# A minibinder for a Capnocytophaga hemerythrin-like protein

## The site

This site asks a binder to cover exposed hydrophobic side chains while accommodating the polar and charged groups around them. Burying the first releases water, but burying the second without a partner costs energy. The target is a hemerythrin-like domain-containing protein from Capnocytophaga, possibly just one domain of it. All structures and binding effects here are predictions, not measurements, and may be mistaken.

Target sequence: MFSDTKTNIQTDKFNTVHELVECINDYWYEYISEGFNFLKKEIHFIADFFPFIELGVLPFSITEYVQKQLSYLELTYNDFEIKATTLKKDFFANLSKYRGHIDEKTREQHLVNLLLCFFSNHLESEESIIYYVLDDLLFFKVPEEFIIEKLHQYFAEIIHIIDHKE

Starting binder: MERLTSDEAIREARQVADDAIENWSDNDNIVEALDAFLDIYERSDDLDDEAINFLFEVLMMVMKHDRRR

Here is the predicted structure of the unmutated complex.
């Protein structure tokens, strides 16, 4: 059959980033068996937005933590879990030392939530964390079109299923 | 003041989660939960991996309940 359907803009049927994220979250159970491979996609997805987020409001640099977490994704899940747990301990210790240094509680809430999701080290079985970071990305003024671009980049197979669901 | 063990920290974190869920009307739940967990961490002595992961999982649970629409 004609393969032109792969270039079809059916992926444009969602009017807002919220609609796309909700649909991806609704179909997340179809990919629960991907396990660590799906978690890698979620962590890389979040990391691509860090250039848009002013992380300098934290009283310590998280650059090394981010680089380590991303490098640990190259390990087996068991090795990842061990190393990521140690990294979370170190991150949490630094956060506790500087508690309350961020001027605005709303900004702190969004930043902490985003970082909690990024430093995930266990396979979730209930729902995708991308559903829960969307409001944080919008709070930090990440352009919606860039969020949509990254959703297509990392979750293309889910979006393809949604687009061809009959 | 005596430092919390990992088991005591987990018990306090569980109570923070239960309290946050019961008081779901406030939009500051994750910030309050974070403050409570950081206080638990400061009062604890060298938390093991189980306790650290539990504290983070409770924060994730509070966040998910706070954000559910």
């Amino acid at each position: 059959m004609f393969s032109d359907t792969k270039t079809n803009i059916q992926t444009d049927k969602f009017n807002t980033v919220h609609e796309l994220v909700e649909c991806i979250n609704d179909y997340w159970y179809e990919y629960i068996s991907e396990g660590f491979n799906f978690l890698k996609k979620e962590i890389h997805f979040i990391a691509d937005f860090f250039p848009f987020i002013e992380l300098g409001v934290l009283p310590f640099s998280i650059t090394e933590y981010v680089q380590k977490q991303l490098s640990y994704l190259e390990l087996t899940y068991n090795d990842f879990e061990i190393k990521a747990t140690t990294l979370k301990k170190d991150f949490f210790a630094n956060l506790s030392k500087y508690r309350g240094h961020i001027d605005e509680k709303t900004r702190e809430q969004h930043l902490v939530n985003l970082l909690l999701c990024f430093f995930s080290n266990h396979l979730e079985s209930e729902e995708s964390i991308i559903y829960y970071v969307l409001d944080d990305l919008l709070f930090f003024k990440v352009p919606e079109e860039f969020i949509i671009e990254k959703l297509h980049q990392y979750f293309a197979e889910i979006i393809h299923i949604i687009d061809h669901k009959e | 003041m005596e430092r919390l063990t990992s088991d005591e920290a987990i018990r306090e974190a569980r109570q923070v989660a239960d309290d946050a869920i019961e008081n779901w009307s406030d939009n500051d739940n994750i910030v309050e939960a974070l403050d409570a967990f950081l206080d638990i961490y400061e009062r604890s002595d060298d938390l093991d991996d189980e306790a650290i992961n539990f504290l983070f999982e409770v924060l994730m649970m509070v966040m998910k309940h706070d954000r559910r629409r």

The 69-residue binder lays helices 2 and 3 against a largely helical surface. Target F92 and L116 form a nonpolar patch, bordered by basic K88, K89 and R99, with Y132 and acidic E127 and D136 toward the binder's C-terminus. Below, residues numbered up to 69 are the binder's and higher numbers are the target's. Each round makes one edit to the reference, the best design so far.

## The end of helix 3 and the F92 patch

Round 1 tests D66S. Should this edit be made, recognition of the target is predicted to continue essentially unaltered. Near the end of helix 3, D66 hydrogen-bonds to target Q109, whereas the shorter serine finds no lasting partner. The bond seems dispensable, perhaps because water can replace it. The starting design remains the reference.

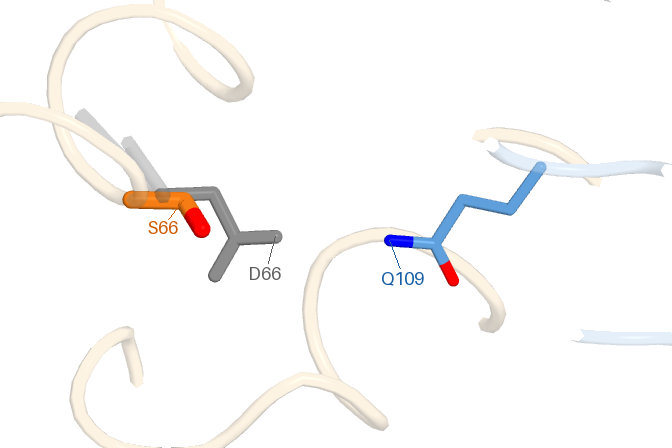
D66S beside target Q109, with the old side chain gray, the new one orange and target residues blue, as in all close-ups. Dashes in these pictures mark polar contacts in a single prediction; the text goes by what most predictions agree on, which may be fewer bonds.

Round 2 tests M63Y. If it is engineered into the binder, the target is expected to find it a tighter partner. M63, in helix 3, rests against target N113 and Y132. Tyrosine lies against N113 and C117 and hydrogen-bonds to D136 and the Y132 backbone. Elsewhere, binder F56 and M60 reach S120 and R67 pairs with D135, while hydrogen bonds from D35 to R99 and N53 to N121 disappear. A ring tipped with a hydroxyl plausibly suits this mixed surface, though the gain cannot be assigned to any one contact. M63Y is carried forward.

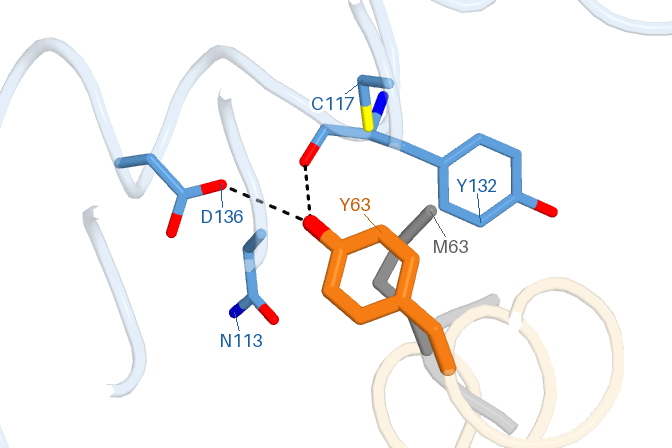
M63Y with target N113, C117, Y132 and D136.

Round 3 tests F37L. Following this edit, the binder is predicted to bind much more strongly. F37, in helix 2, has no persistent target contact, and leucine only grazes F92. Binder D35 regains its backbone hydrogen bond to R99 and Y63 settles against Y132, but the F56–S120 and R67–D135 contacts go, and D35 approaches the similarly charged D103. These changes hardly explain so large a gain; the smaller side chain may let the binder's helices seat better. The reference now carries F37L/M63Y.

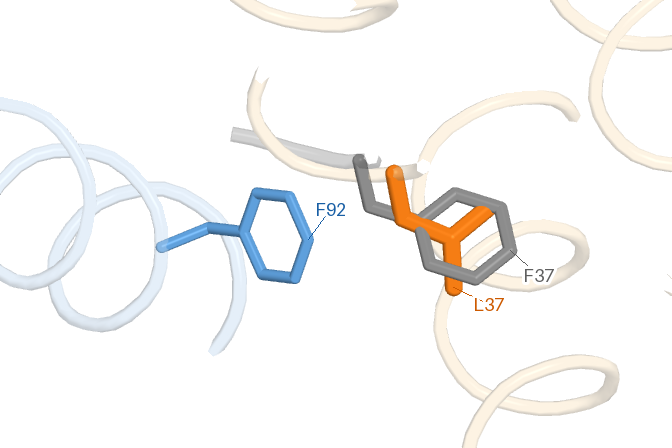
F37L beside target F92.

Round 4 tests K64M. With this edit, modelled recognition deteriorates sharply. In the reference, K64 of helix 3 lies against target Y132 and hydrogen-bonds to S125. Methionine keeps the packing but has no amino group to donate the bond. Losing a positive charge near acidic target residues such as E127 may add to the cost. The edit is dropped.

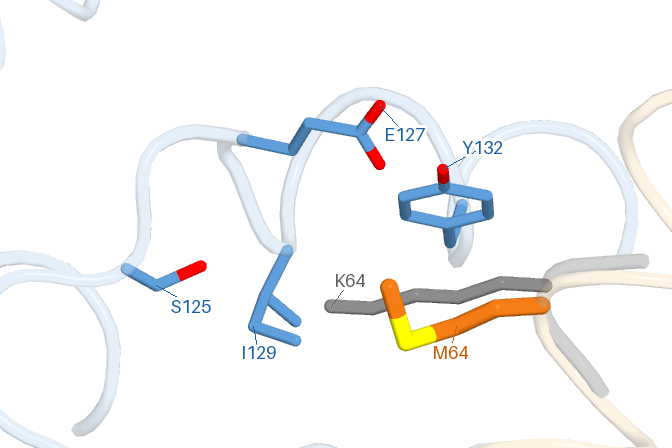
K64M with target S125, E127, I129 and Y132.

## Along helix 3

Round 5 tests F56H. The target is expected to find this binder about as tight a partner as the reference. F56 nestles among target K88, F91, F92 and L116. Histidine keeps all but F91 and adds hydrogen bonds to K88 and the L116 backbone. Nearby, binder N53 exchanges T85 for N121, L55 leaves F92 and M60 leaves S120. New polar bonds appear to offset the lost packing. The reference keeps F56.

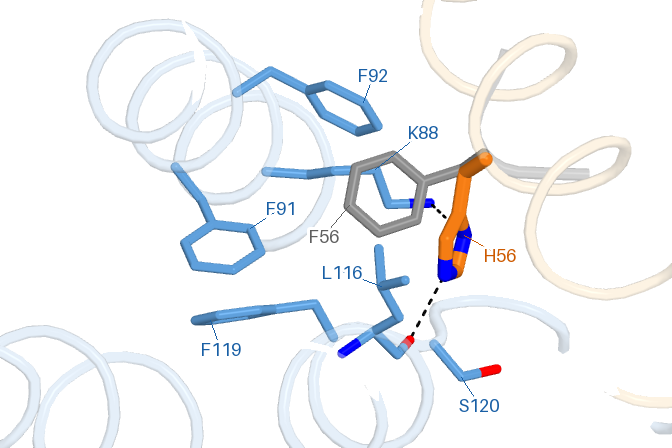
F56H with target K88, F91, F92, L116, F119 and S120.

Round 6 tests D49N. Following this edit, predicted binding is weaker. D49, early in helix 3, sits against target T85 and forms a salt bridge with K89. Asparagine has nearly the same shape and still touches both, but offers K89 only a neutral hydrogen bond. That points to the charge as the useful feature, although binder K64 also loses its distant bond to S125. D49 stays.

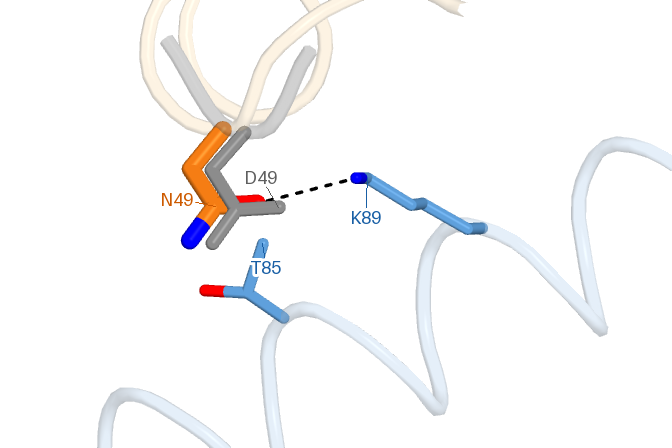
D49N with target T85 and K89.

Round 7 tests R67D. Should it be made, recognition is expected to deteriorate. R67, at the far end of helix 3, packs against target Y132 and pairs with D136. Aspartate still touches Y132, but the salt bridge is gone and an acid now faces an acidic surface. The missing ion pair is a likely cause, and the reference is unchanged.

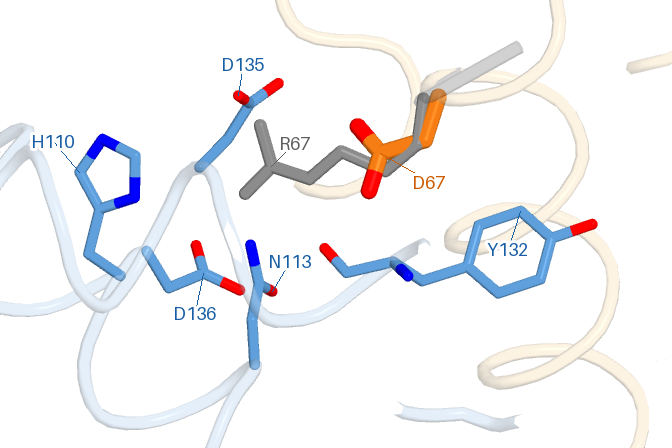
R67D with target H110, N113, Y132, D135 and D136.

Round 8 tests D49T. The target is predicted to find this binder a looser partner. Threonine retains the contact with target T85 but does not engage K89, and binder N53 and K64 lose their bonds to T85 and S125. Extra packing by binder I30, L59 and Y63 does not compensate. As with asparagine, removing the charge that faces K89 seems costly, so D49 is retained.

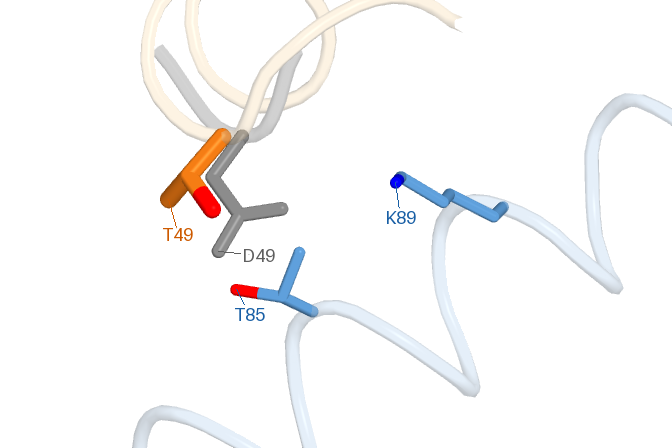
D49T with target T85 and K89.

Round 9 tests Y63L. Following this edit, modelled binding is about as strong as before. Leucine touches only target N113, giving up the tyrosine's packing with C117 and Y132 and its hydrogen bonds. Those contacts therefore look unnecessary, at least with L37 present, and the contacts alone do not explain why tyrosine beats methionine yet ties with leucine. Y63 stays in the reference.

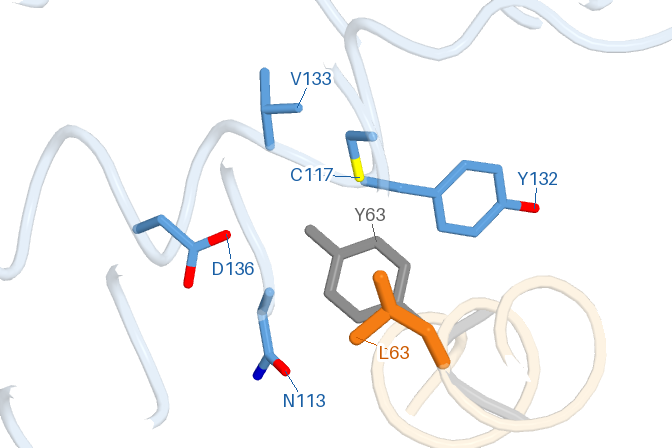
Y63L with target N113, C117, Y132, V133 and D136.

## The connecting loop and polar rim

Round 10 tests L47N. With this edit, recognition is predicted to deteriorate greatly. L47, in the loop between helices 2 and 3, makes a backbone hydrogen bond with target K89, which asparagine merely brushes. Binder E42 also loses packing with S96, and N53 its bond to T85. Since asparagine has the same backbone groups, the effect is probably indirect: leucine may hold the loop in shape. The edit is discarded.

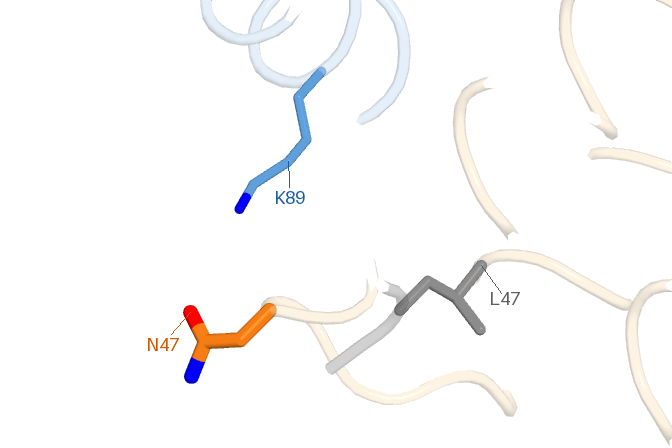
L47N beside target K89, with the old binder laid onto the new pose.

Round 11 tests E42V. If valine is installed here, the target is expected to find the binder a looser partner. E42, in helix 2, lies against target S96, hydrogen-bonds to it and forms a salt bridge with R99. Short, nonpolar valine only skims S96, and binder D35 loses its backbone bond to R99 too. This edge appears to want a side chain with both reach and charge. E42 remains.

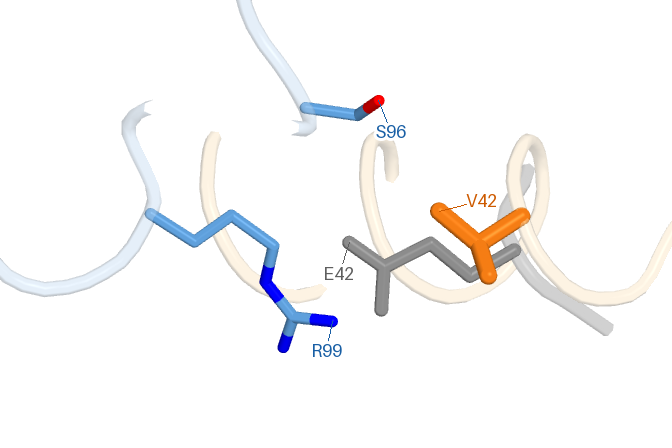
E42V with target S96 and R99.

Round 12 tests N53M. Following this edit, predicted binding is far weaker. The amide of N53, in helix 3, hydrogen-bonds to target T85 and K88. Methionine makes neither bond and lies against H122 instead, while contacts from binder D35 to R99 and Y41 to S96 lapse. A longer, greasy side chain probably leaves this polar spot unsatisfied and shifts the binder. The reference keeps N53.

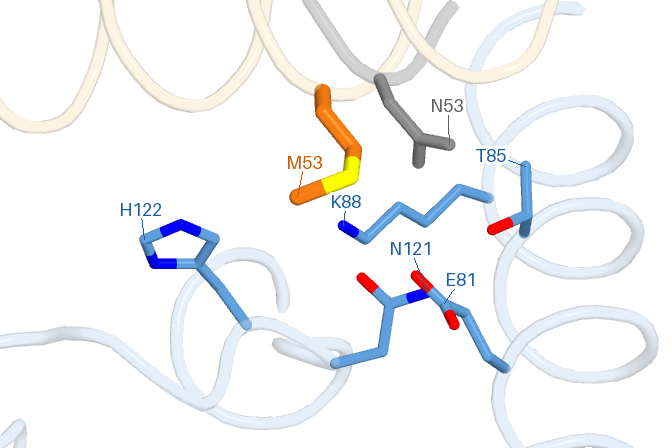
N53M with target E81, T85, K88, N121 and H122.

Round 13 tests K64I. Should it be made, modelled recognition deteriorates. Like methionine, isoleucine preserves the packing against target Y132 and forfeits the hydrogen bond to S125; binder L47 also loses its backbone bond to K89. Both replacements suggest that lysine's charged tip contributes something packing cannot, though the contacts do not show why methionine costs more. K64 stays.

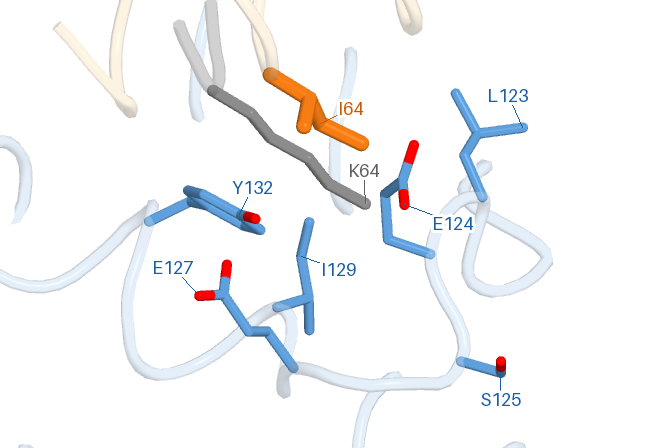
K64I with target L123, E124, S125, E127, I129 and Y132.

## The hydrophobic center and its flanks

Round 14 tests L59Y. The target is predicted to find this binder a much looser partner. L59, midway along helix 3, spans target F92 and L116. Tyrosine touches only L116, and binder K64 loses its bond to S125. The rigid ring and its hydroxyl probably fit poorly in a nonpolar space that leucine fills comfortably. The edit is not kept.

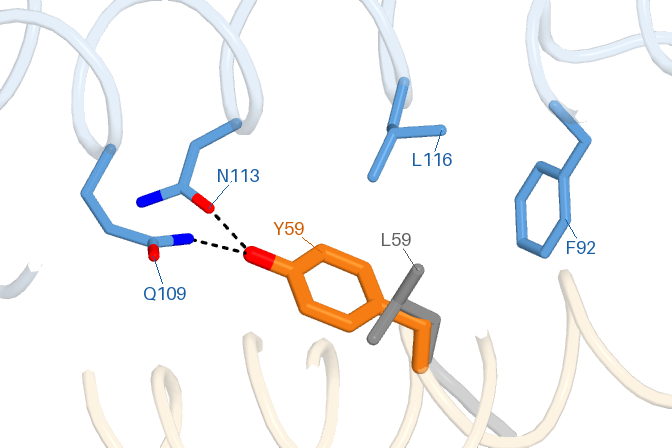
L59Y with target F92, Q109, N113 and L116.

Round 15 tests R67G. Following this edit, the binder is expected to bind more weakly. Glycine cannot pair with target D136 and makes only glancing contact with Y131 and Y132. Binder L47 and M60 also lose touch with K89 and C117. Glycine may loosen the helix end, but the loss it shares with aspartate is the salt bridge, so R67D probably reflects more than repulsion. R67 stays.

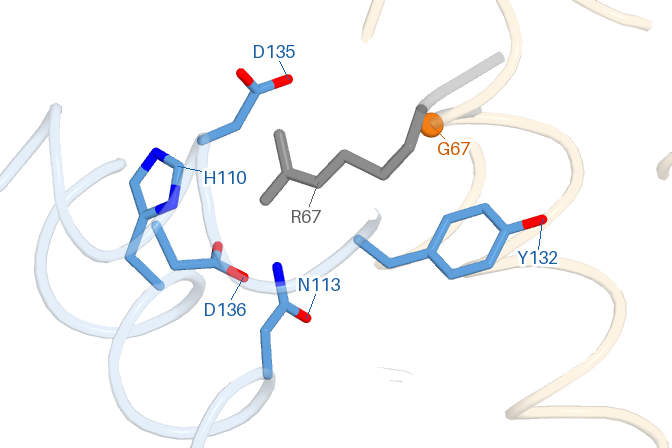
R67G with target H110, N113, Y132, D135 and D136.

Round 16 tests E42Q. With this edit, predicted recognition deteriorates. Glutamine still lies against target S96 and hydrogen-bonds to its backbone and to R99, but the salt bridge is gone. Elsewhere, binder Y41 leaves S96, D39 meets R99 and D28 nears the similarly charged E104. Taken with valine, this suggests that length and polarity cannot replace the negative charge. The reference keeps E42.

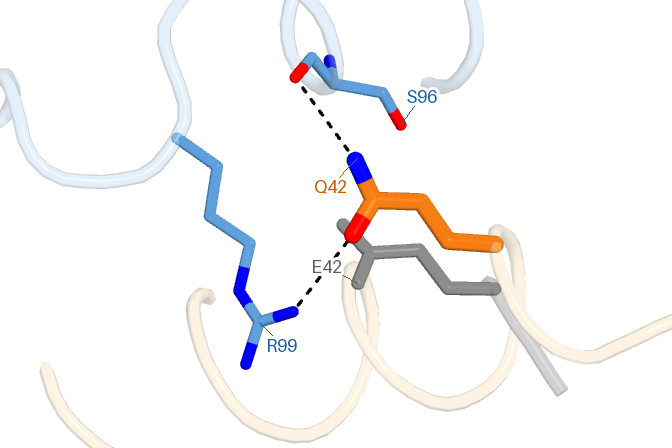
E42Q with target S96 and R99.

Round 17 tests I30L. If it is engineered in, the target is expected to find the binder a looser partner. At this helix 2 position, both isomers lie only lightly against target Q109 and N113, and nothing else changes at the interface. The contacts leave the result unexplained; the different branching may affect the binder's own packing. I30 remains.

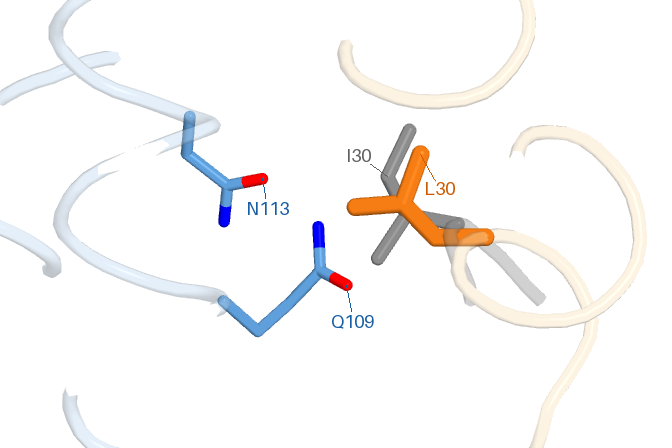
I30L with target Q109 and N113.

Round 18 tests L38Y. Following this edit, modelled binding is much weaker. L38, in helix 2, fits among target F92, L95, S96 and R99. Tyrosine touches the same residues, but binder V31, E42 and M60 lose their packing against Q109, S96 and S120. The larger ring may prop the surfaces apart, so unchanged neighbors need not mean an unchanged fit. The edit is dropped.

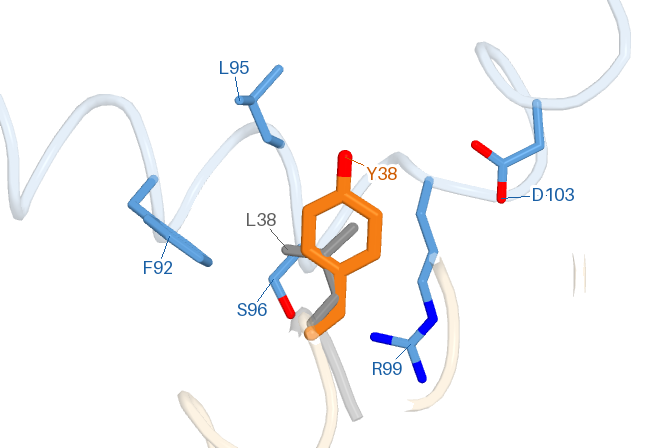
L38Y with target F92, L95, S96, R99 and D103.

## The interface as a whole

The best design is the round 3 reference, F37L/M63Y. It is predicted to bind much more strongly than the starting design, and its interface is modelled with confidence.

Final binder: MERLTSDEAIREARQVADDAIENWSDNDNIVEALDALLDIYERSDDLDDEAINFLFEVLMMVYKHDRRR

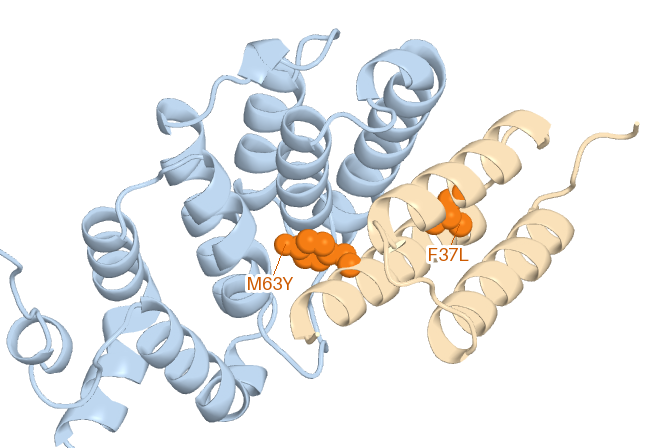
The final complex, with the target pale blue, the binder pale orange and the side chains that differ from the start as orange spheres.

At the center, the predictions favor leucine at binder positions 38 and 59, against target F92, L95 and L116, and strongly disfavor tyrosine at either. Position 56 accepts phenylalanine or histidine, and position 63 tyrosine or leucine. Residues with little direct side-chain contact matter too: the models prefer leucine to phenylalanine at 37, leucine to asparagine at 47 and isoleucine to leucine at 30, possibly because they set the binder's shape.

Around the rim, the predictions favor matched charges: binder E42 for target R99, D49 for K89 and R67 for D136. They also favor the amide of N53 beside T85 and K88, and the charged tip of K64 near S125, while the bond from D66 to Q109 appears optional. The changes to avoid are extra bulk in the center, neutral or reversed charges at the ion pairs, and hydrophobic side chains in place of the rim's polar ones.